# Reading a nanobody interface with a Lactococcus NUMOD-like domain protein

The target is a DNA endonuclease I-HmuI-like NUMOD-like domain-containing protein from Lactococcus.

Target sequence, possibly a single domain: MAWSKESREKQSNRFLNPFKVIDYRGEVIAVYKNSVQAEKDGFQSNAIRQVLNGRAKSHKGFTFERISVDEYLEYIGEE

Starting nanobody, numbered sequentially like the target: EVQLVESGGGVVQPGGSLRLSCVASRIDLSTRNIAWYRQTPGNQRDWLATILSSGTKIYADSVKGRFTVSRDNAKNTVYLQMNSLRPEDTALYYCRDIIDGYWGQGTLVTVSS

Modelled complex:
């Protein structure tokens, strides 16, 4: 029996640790509430962590920066 | 082979609107992060908007409030609704699968009086 999309989304929302995805020009092109959300889109959470920690320069040609929860909500249009 | 095809470009007067389409073959856009970019001659491609697989949408400051990205999973299509167009919006517009790096061929938008 397949798990519901809603149940998986509720689990992923439990741990807000947001970050932004930055392209080669320095533009923010995506934001994620946590690394689980980013893995669903094809990023690797360990690779993201290595870039966030300064141990790698990029992952898939992108860089990443932590953002506050308030900053995350501004990006997605929730305040 | 994966193919992204943009359409809906054309000539429009300032203040007008256009809706661009990005249709995919060989990939399911409902599971993909799709971004819109534009390019003028001699310049790098500028990011405009992204729609994540979750449905979350983010926009460059230059187009916030004027452009809206959306997805129709039944048609395997992502749209860019462009309102209040200005001459500086004249460019070749591309969609992109940002994770795997696929690009379309582009659709031309010309905004002129």
């Amino acid at each position: 029996m397949a798990w519901s999309k809603e149940s998986r989304e509720k689990q992923s929302n439990r741990f807000l640790n947001p970050f932004k995805v930055i392209d080669y020009r320095g533009e923010v092109i995506a934001v994620y509430k946590n690394s689980v959300q980013a893995e669903k889109d094809g990023f690797q959470s360990n690779a993201i962590r290595q870039v966030l920690n300064g141990r790698a320069k990029s992952h898939k040609g992108f860089t990443f920066e932590r953002i506050s929860v308030d900053e995350y909500l501004e990006y997605i249009g929730e305040e | 082979e994966v193919q992204l095809v943009e359409s809906g470009g054309g000539v429009v007067q300032p203040g007008g609107s256009l809706r661009l389409s990005c249709v995919a073959s060989r990939i399911d856009l409902s599971t993909r992060n799709i971004a819109w970019y534009r390019q003028t001659p001699g310049n790098q491609r500028d990011w405009l908007a992204t729609i994540l697989s979750s449905g979350t949408k983010i926009y460059a400051d230059s187009v916030k409030g004027r452009f809206t990205v959306s997805r129709d999973n039944a048609k395997n299509t992502v749209y860019l609704q462009m309102n209040s167009l200005r001459p500086e919006d004249t460019a070749l517009y591309y969609c992109r699968d940002i994770i795997d790096g696929y690009w379309g061929q582009g659709t031309l938008v010309t905004v002129s009086s």

All structures and binding outcomes here are computed, not measured.

## The binder's CDR loops around target Asp41 and Ile29

Problem: Binder Ser53, in CDR2, hydrogen-bonds to target Asp41. Should Ser53Gly be avoided?

Solution: No, it boosts predicted binding, and this variant becomes the current lead. Gly53 reaches Asp41 through its backbone, so the hydroxyl appears dispensable. Binder Asn33 loses its hydrogen bond to Asp41, and binder Ile58 its packing against target Tyr75, so the contacts alone do not explain the gain.

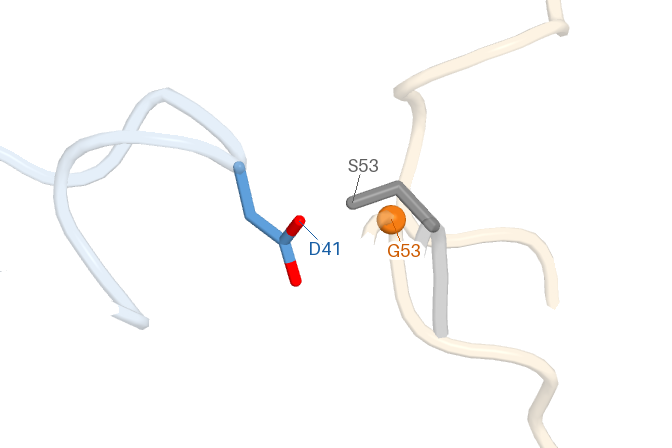
Ser53Gly beside target Asp41, with the old side chain gray, the new one orange and target residues blue. Only one of the repeated predictions is pictured each time, with dashes for its possible hydrogen bonds; a bond that most other predictions lack is treated as absent in the text.

Problem: Binder Thr31, in CDR1, grazes target Lys40 and Asp41, while binder Asp100, in CDR3, has no lasting contact. What is the effect of Thr31Gly + Asp100Lys?

Solution: Negative. Predicted binding falls sharply, and no reliable pose emerges. Such sparse contacts cannot explain this, though added flexibility or the charge reversal might disturb the loops.

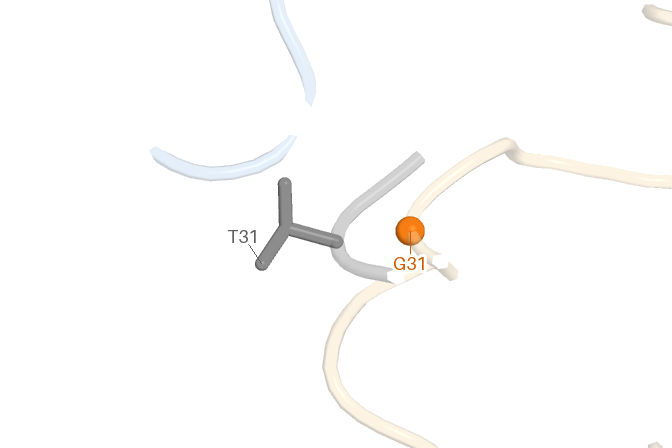
Thr31Gly, with no target residue near enough to be drawn.

Problem: Binder Ile58, in CDR2, rests on target Ile29 and Ala30, and binder Ile98, in CDR3, on target Ile29 and Phe62. What happens to binding with Ile58Leu + Ile98Val?

Solution: Predicted binding decreases greatly, and the model cannot place the nanobody with confidence. Both residues stay hydrophobic, so shape may matter, but this step cannot separate the two replacements.

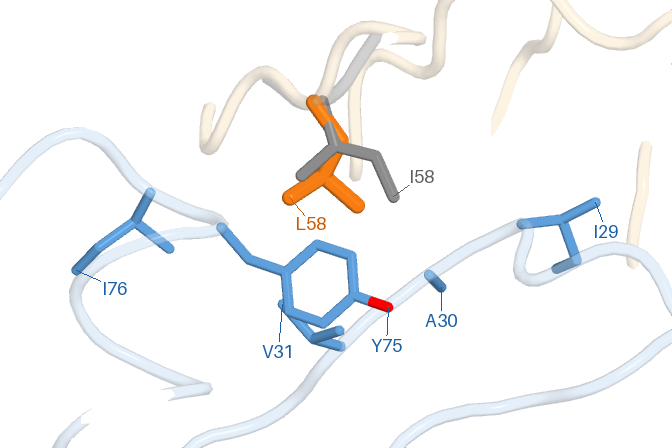
Ile58Leu near target Ile29, Ala30, Val31, Tyr75 and Ile76.

Problem: Binder Ser54, in CDR2, hydrogen-bonds to target Gln37, and binder Ile98 covers target Ile29 and Phe62. True or false: Ser54Asn + Ile98Ser would impair recognition.

Solution: True, predicted recognition is severely impaired, with no dependable pose. A small polar serine is probably a poor cover for two hydrophobic side chains, although Asn54 may contribute.

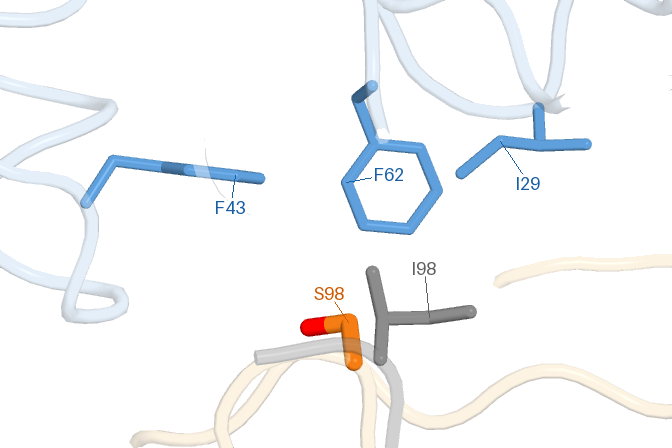
Ile98Ser, overlaid on the earlier design's pose, near target Ile29, Phe43 and Phe62.

## Binder position 33 and the CDR2 face

Problem: Binder Asn33, in CDR1, hydrogen-bonds to target Tyr32 and leans on Asp41, while binder Ile58 lies against target Ile29 and Ala30. Does Asn33Leu + Ile58Val outperform the current lead?

Solution: Yes, by a wide predicted margin, and both replacements carry forward. Leu33 gives up the hydrogen bond but packs against target Asp41 and Phe43. Val58 only brushes the target from Val28 to Val31, and binder Trp47 gains contact with Val28. Nonpolar contact with Phe43 may help, or a smaller residue 58 may ease the fit.

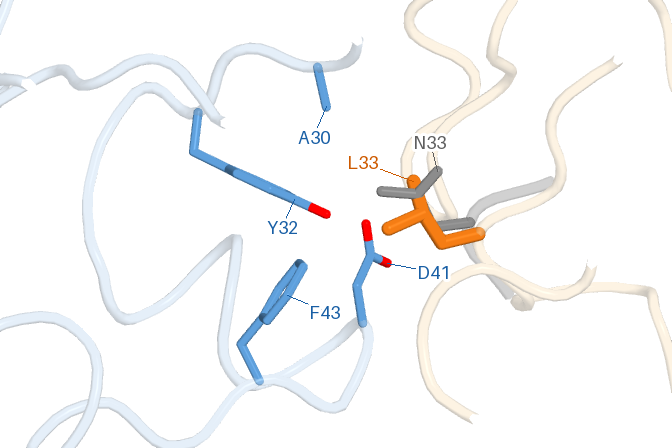
Asn33Leu among target Ala30, Tyr32, Asp41 and Phe43.

Problem: Binder Leu33 sits against target Asp41 and Phe43, and binder Thr50, in CDR2, hydrogen-bonds to the backbone of target Ile29. Should Leu33Phe + Thr50Leu be avoided?

Solution: Yes, predicted binding drops steeply, leaving the pose uncertain. Leucine cannot supply threonine's side-chain hydrogen bond, and two larger residues may crowd the interface.

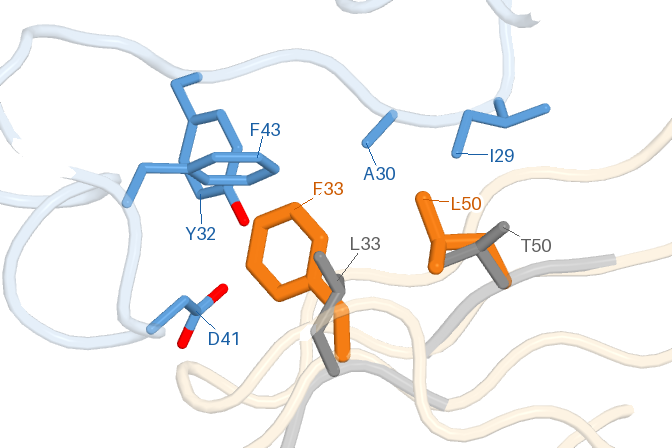
Leu33Phe + Thr50Leu, overlaid on the earlier design's pose, near target Ile29, Ala30, Tyr32, Asp41 and Phe43.

Problem: Binder Leu33 contacts both acidic Asp41 and aromatic Phe43 on the target. What is the effect of Leu33Arg alone?

Solution: Strongly negative, by prediction. Arg33 packs against Asp41 and hydrogen-bonds to its backbone, but forms no salt bridge and misses Phe43. Binder Val58 gains target Tyr75, yet binder Ile98 and Ile99 lose target Phe62 and Lys60, respectively. The long, charged side chain may displace CDR3.

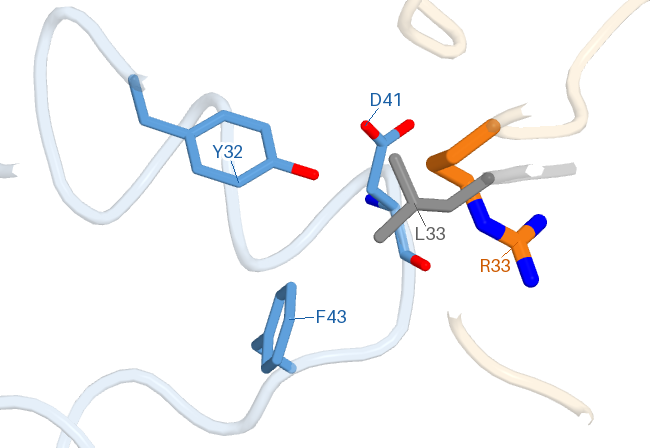
Leu33Arg beside target Tyr32, Asp41 and Phe43.

Problem: Binder Leu52, in CDR2, lies on target Tyr32, and binder Leu33 on target Asp41 and Phe43. What happens to binding with Leu33Arg + Leu52Pro?

Solution: Predicted binding decreases sharply, and no trustworthy pose is found. Proline could distort CDR2, but Arg33 is costly on its own, so proline's share is unknown.

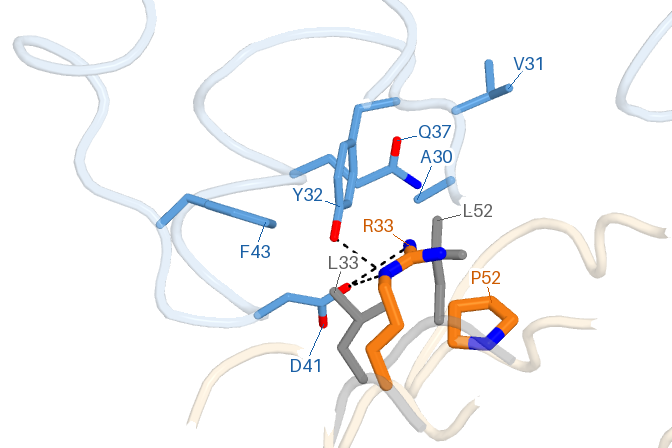
Leu33Arg + Leu52Pro near target Ala30, Val31, Tyr32, Gln37, Asp41 and Phe43.

Problem: Binder Leu52 packs against target Tyr32. True or false: Leu52Ile would impair recognition.

Solution: Not true; predicted recognition stays about steady, and the current lead keeps leucine. Ile52 still meets Tyr32, suggesting that either hydrophobic shape serves. Binder Thr50 gains packing against target Ile29, while binder Leu33 loses it against target Asp41.

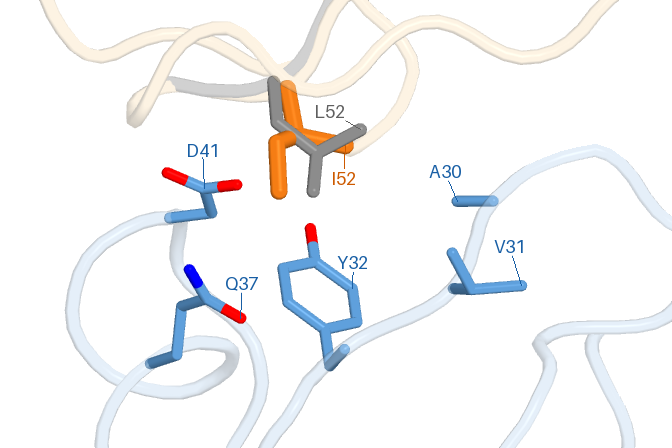
Leu52Ile near target Ala30, Val31, Tyr32, Gln37 and Asp41.

## The target's hydrophobic surface and its borders

Problem: Binder Leu33 touches target Asp41 and Phe43, and binder Ile98 touches target Ile29 and Phe62. Does Leu33Pro + Ile98Val outperform the current lead?

Solution: Yes, it is predicted to, and both replacements are kept. Pro33 retains only Asp41, while Val98 holds both hydrophobic partners. The contacts do not account for the gain, though proline might stiffen CDR1 usefully. Since Val98 is tolerated here, suspicion for the earlier Ile58Leu + Ile98Val result shifts toward Leu58, although the surrounding residues differ.

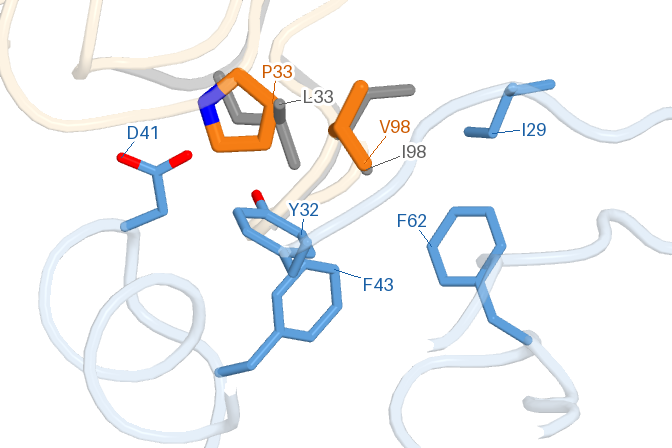
Leu33Pro + Ile98Val near target Ile29, Tyr32, Asp41, Phe43 and Phe62.

Problem: Binder Val58 lightly touches target Ile29, Ala30, Val31 and Tyr75. Should Val58Pro be avoided?

Solution: Yes, predicted binding drops. Pro58 skims only Ile29 and Ala30. The lost contacts may matter, and proline, lacking a backbone NH, may also disrupt the binder's local structure.

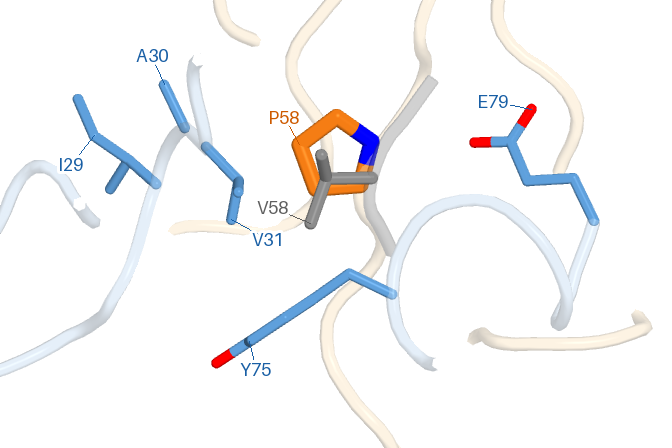
Val58Pro near target Ile29, Ala30, Val31, Tyr75 and Glu79.

Problem: Binder Pro33 rests on target Asp41, and binder Ile99, in CDR3, nestles against target Asp41, Gly42, Phe43 and Lys60. What is the effect of Pro33Ser + Ile99Leu?

Solution: Strongly negative in the prediction, with no convincing pose. Serine removes proline's rigidity, and leucine branches differently from isoleucine. Either could spoil the fit around Asp41.

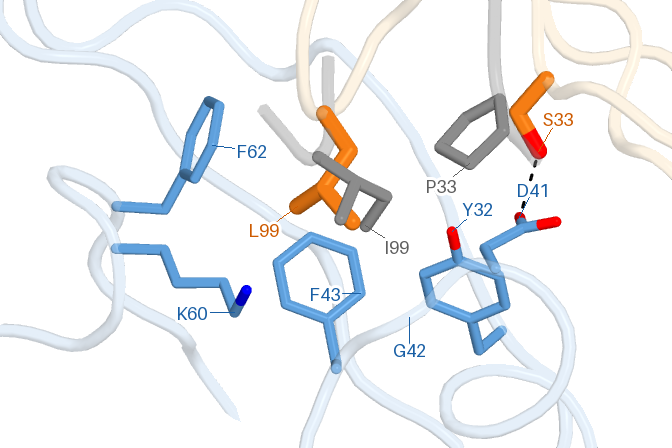
Pro33Ser + Ile99Leu near target Tyr32, Asp41, Gly42, Phe43, Lys60 and Phe62.

Problem: Binder Thr50 hydrogen-bonds to the backbone of target Ile29, and binder Arg96, in CDR3, grazes target Phe62. What happens to binding with Thr50Asp + Arg96Leu?

Solution: Predicted binding decreases greatly. Asp50 touches Ile29 without the hydrogen bond, and Leu96 makes no consistent contact. A new hydrogen bond from binder Tyr37 to target Asp23 does not compensate. Placing a charge against hydrophobic Ile29 is a plausible cost, though Leu96 may add to it.

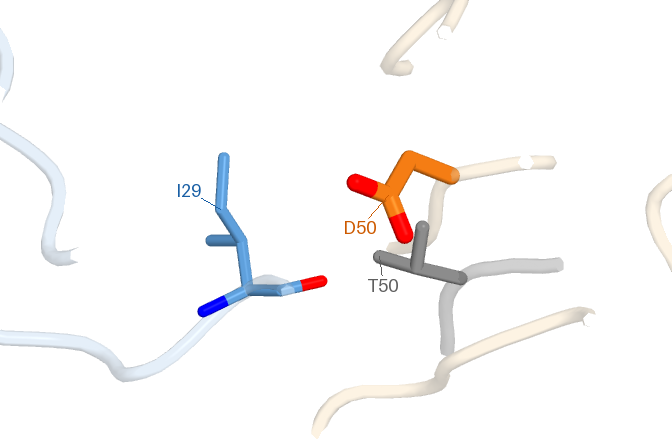
Thr50Asp beside target Ile29.

Problem: Binder Gly53 bonds to target Asp41 through its backbone, and binder Val98 covers target Ile29 and Phe62. True or false: Gly53Arg + Val98Ala would impair recognition.

Solution: True, predicted recognition suffers badly. Arg53 keeps the backbone bond and adds packing and a hydrogen bond with target Lys40, while binder Tyr37 bonds to target Asp23. Ala98, however, scarcely reaches Ile29 and Phe62. Lost hydrophobic cover may outweigh the new bonds, and arginine's charge beside Lys40 could also hurt.

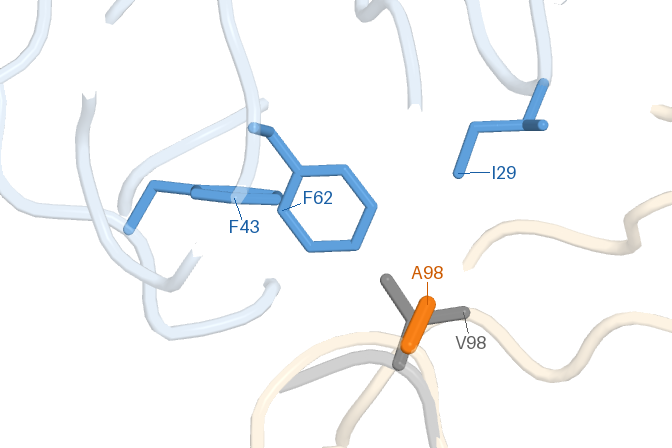
Val98Ala near target Ile29, Phe43 and Phe62.

Problem: Binder Thr31 brushes target Lys40 and Asp41, and binder Thr50 bonds to the backbone of target Ile29. Does Thr31Ile + Thr50Arg outperform the current lead?

Solution: No, it is predicted to underperform badly, and its pose is unresolved. Arginine may be too large for threonine's place, although Ile31 could share the blame.

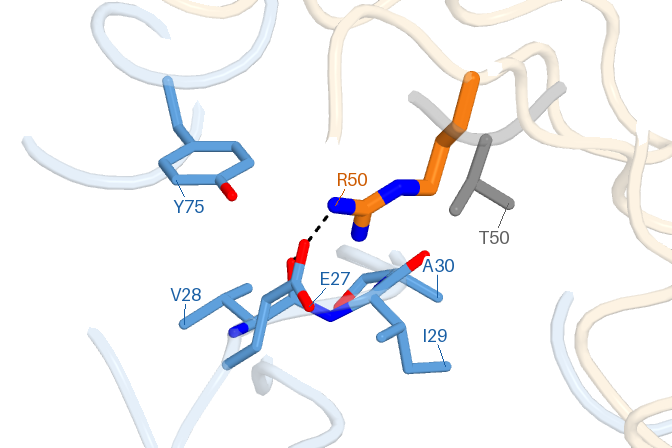
Thr50Arg near target Glu27, Val28, Ile29, Ala30 and Tyr75.

Problem: Binder Gly53 makes its backbone bond to target Asp41, and binder Val58 skims target Ile29, Ala30, Val31 and Tyr75. Should Gly53His + Val58Gly be avoided?

Solution: Yes, predicted binding drops. His53 preserves the bond and adds packing against Asp41, but Gly58 has no stable contact. As with Val58Pro, losing valine's light contacts may matter, though histidine's effect is not isolated.

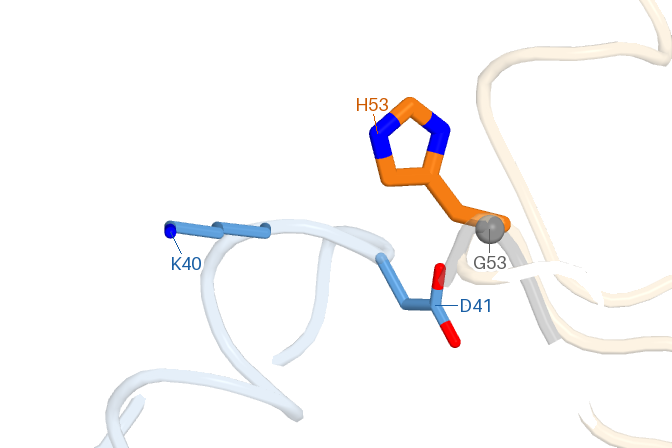
Gly53His beside target Lys40 and Asp41.

## What the target wants from a binder

The best design carries Asn33Pro + Ser53Gly + Ile58Val + Ile98Val. It has a confidently modelled interface and is predicted to bind far better than the starting nanobody.

Final sequence: EVQLVESGGGVVQPGGSLRLSCVASRIDLSTRPIAWYRQTPGNQRDWLATILGSGTKVYADSVKGRFTVSRDNAKNTVYLQMNSLRPEDTALYYCRDVIDGYWGQGTLVTVSS

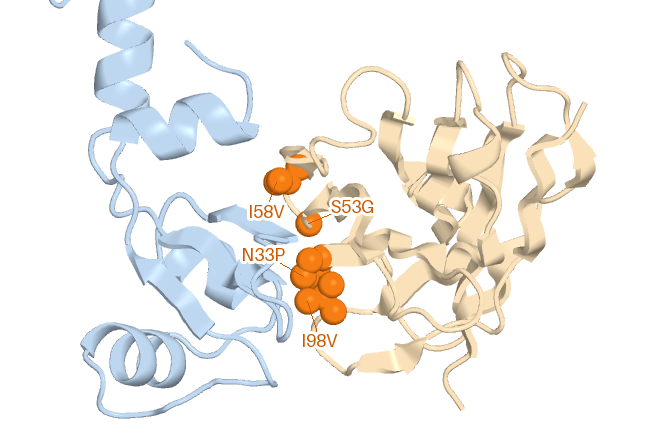
The final complex, with the target pale blue, the binder pale orange and side chains that differ from the start as orange spheres.

The predictions favor compact, nonpolar side chains across the core of the interface. Binder Val98 covers target Ile29 and Phe62, and binder Ile99 fits against target Asp41, Gly42, Phe43 and Lys60. Binder position 52 takes leucine or isoleucine against target Tyr32. Proline at binder 33, beside target Asp41, and valine at binder 58 are favored, though each arrived with another replacement.

The favored polar contacts come from small binder residues: Thr50 to the backbone of target Ile29, Gly53 to target Asp41, and Ser54 to target Gln37. In the binder's framework, which no step alters, Gln44, Arg45 and Asp46 engage target Arg25, the aspartate through a salt bridge, and Trp47 lies on target Val28 and Ile29. Binder Thr56, also unaltered, touches target Ile76.

The predictions argue most directly against arginine at binder 33 and proline at 58. On evidence from paired replacements only, they also discourage replacing Thr50, Thr31 or Ile99, or shrinking residue 98 below valine. Extra hydrogen bonds do not rescue the modelled variants that lose hydrophobic packing.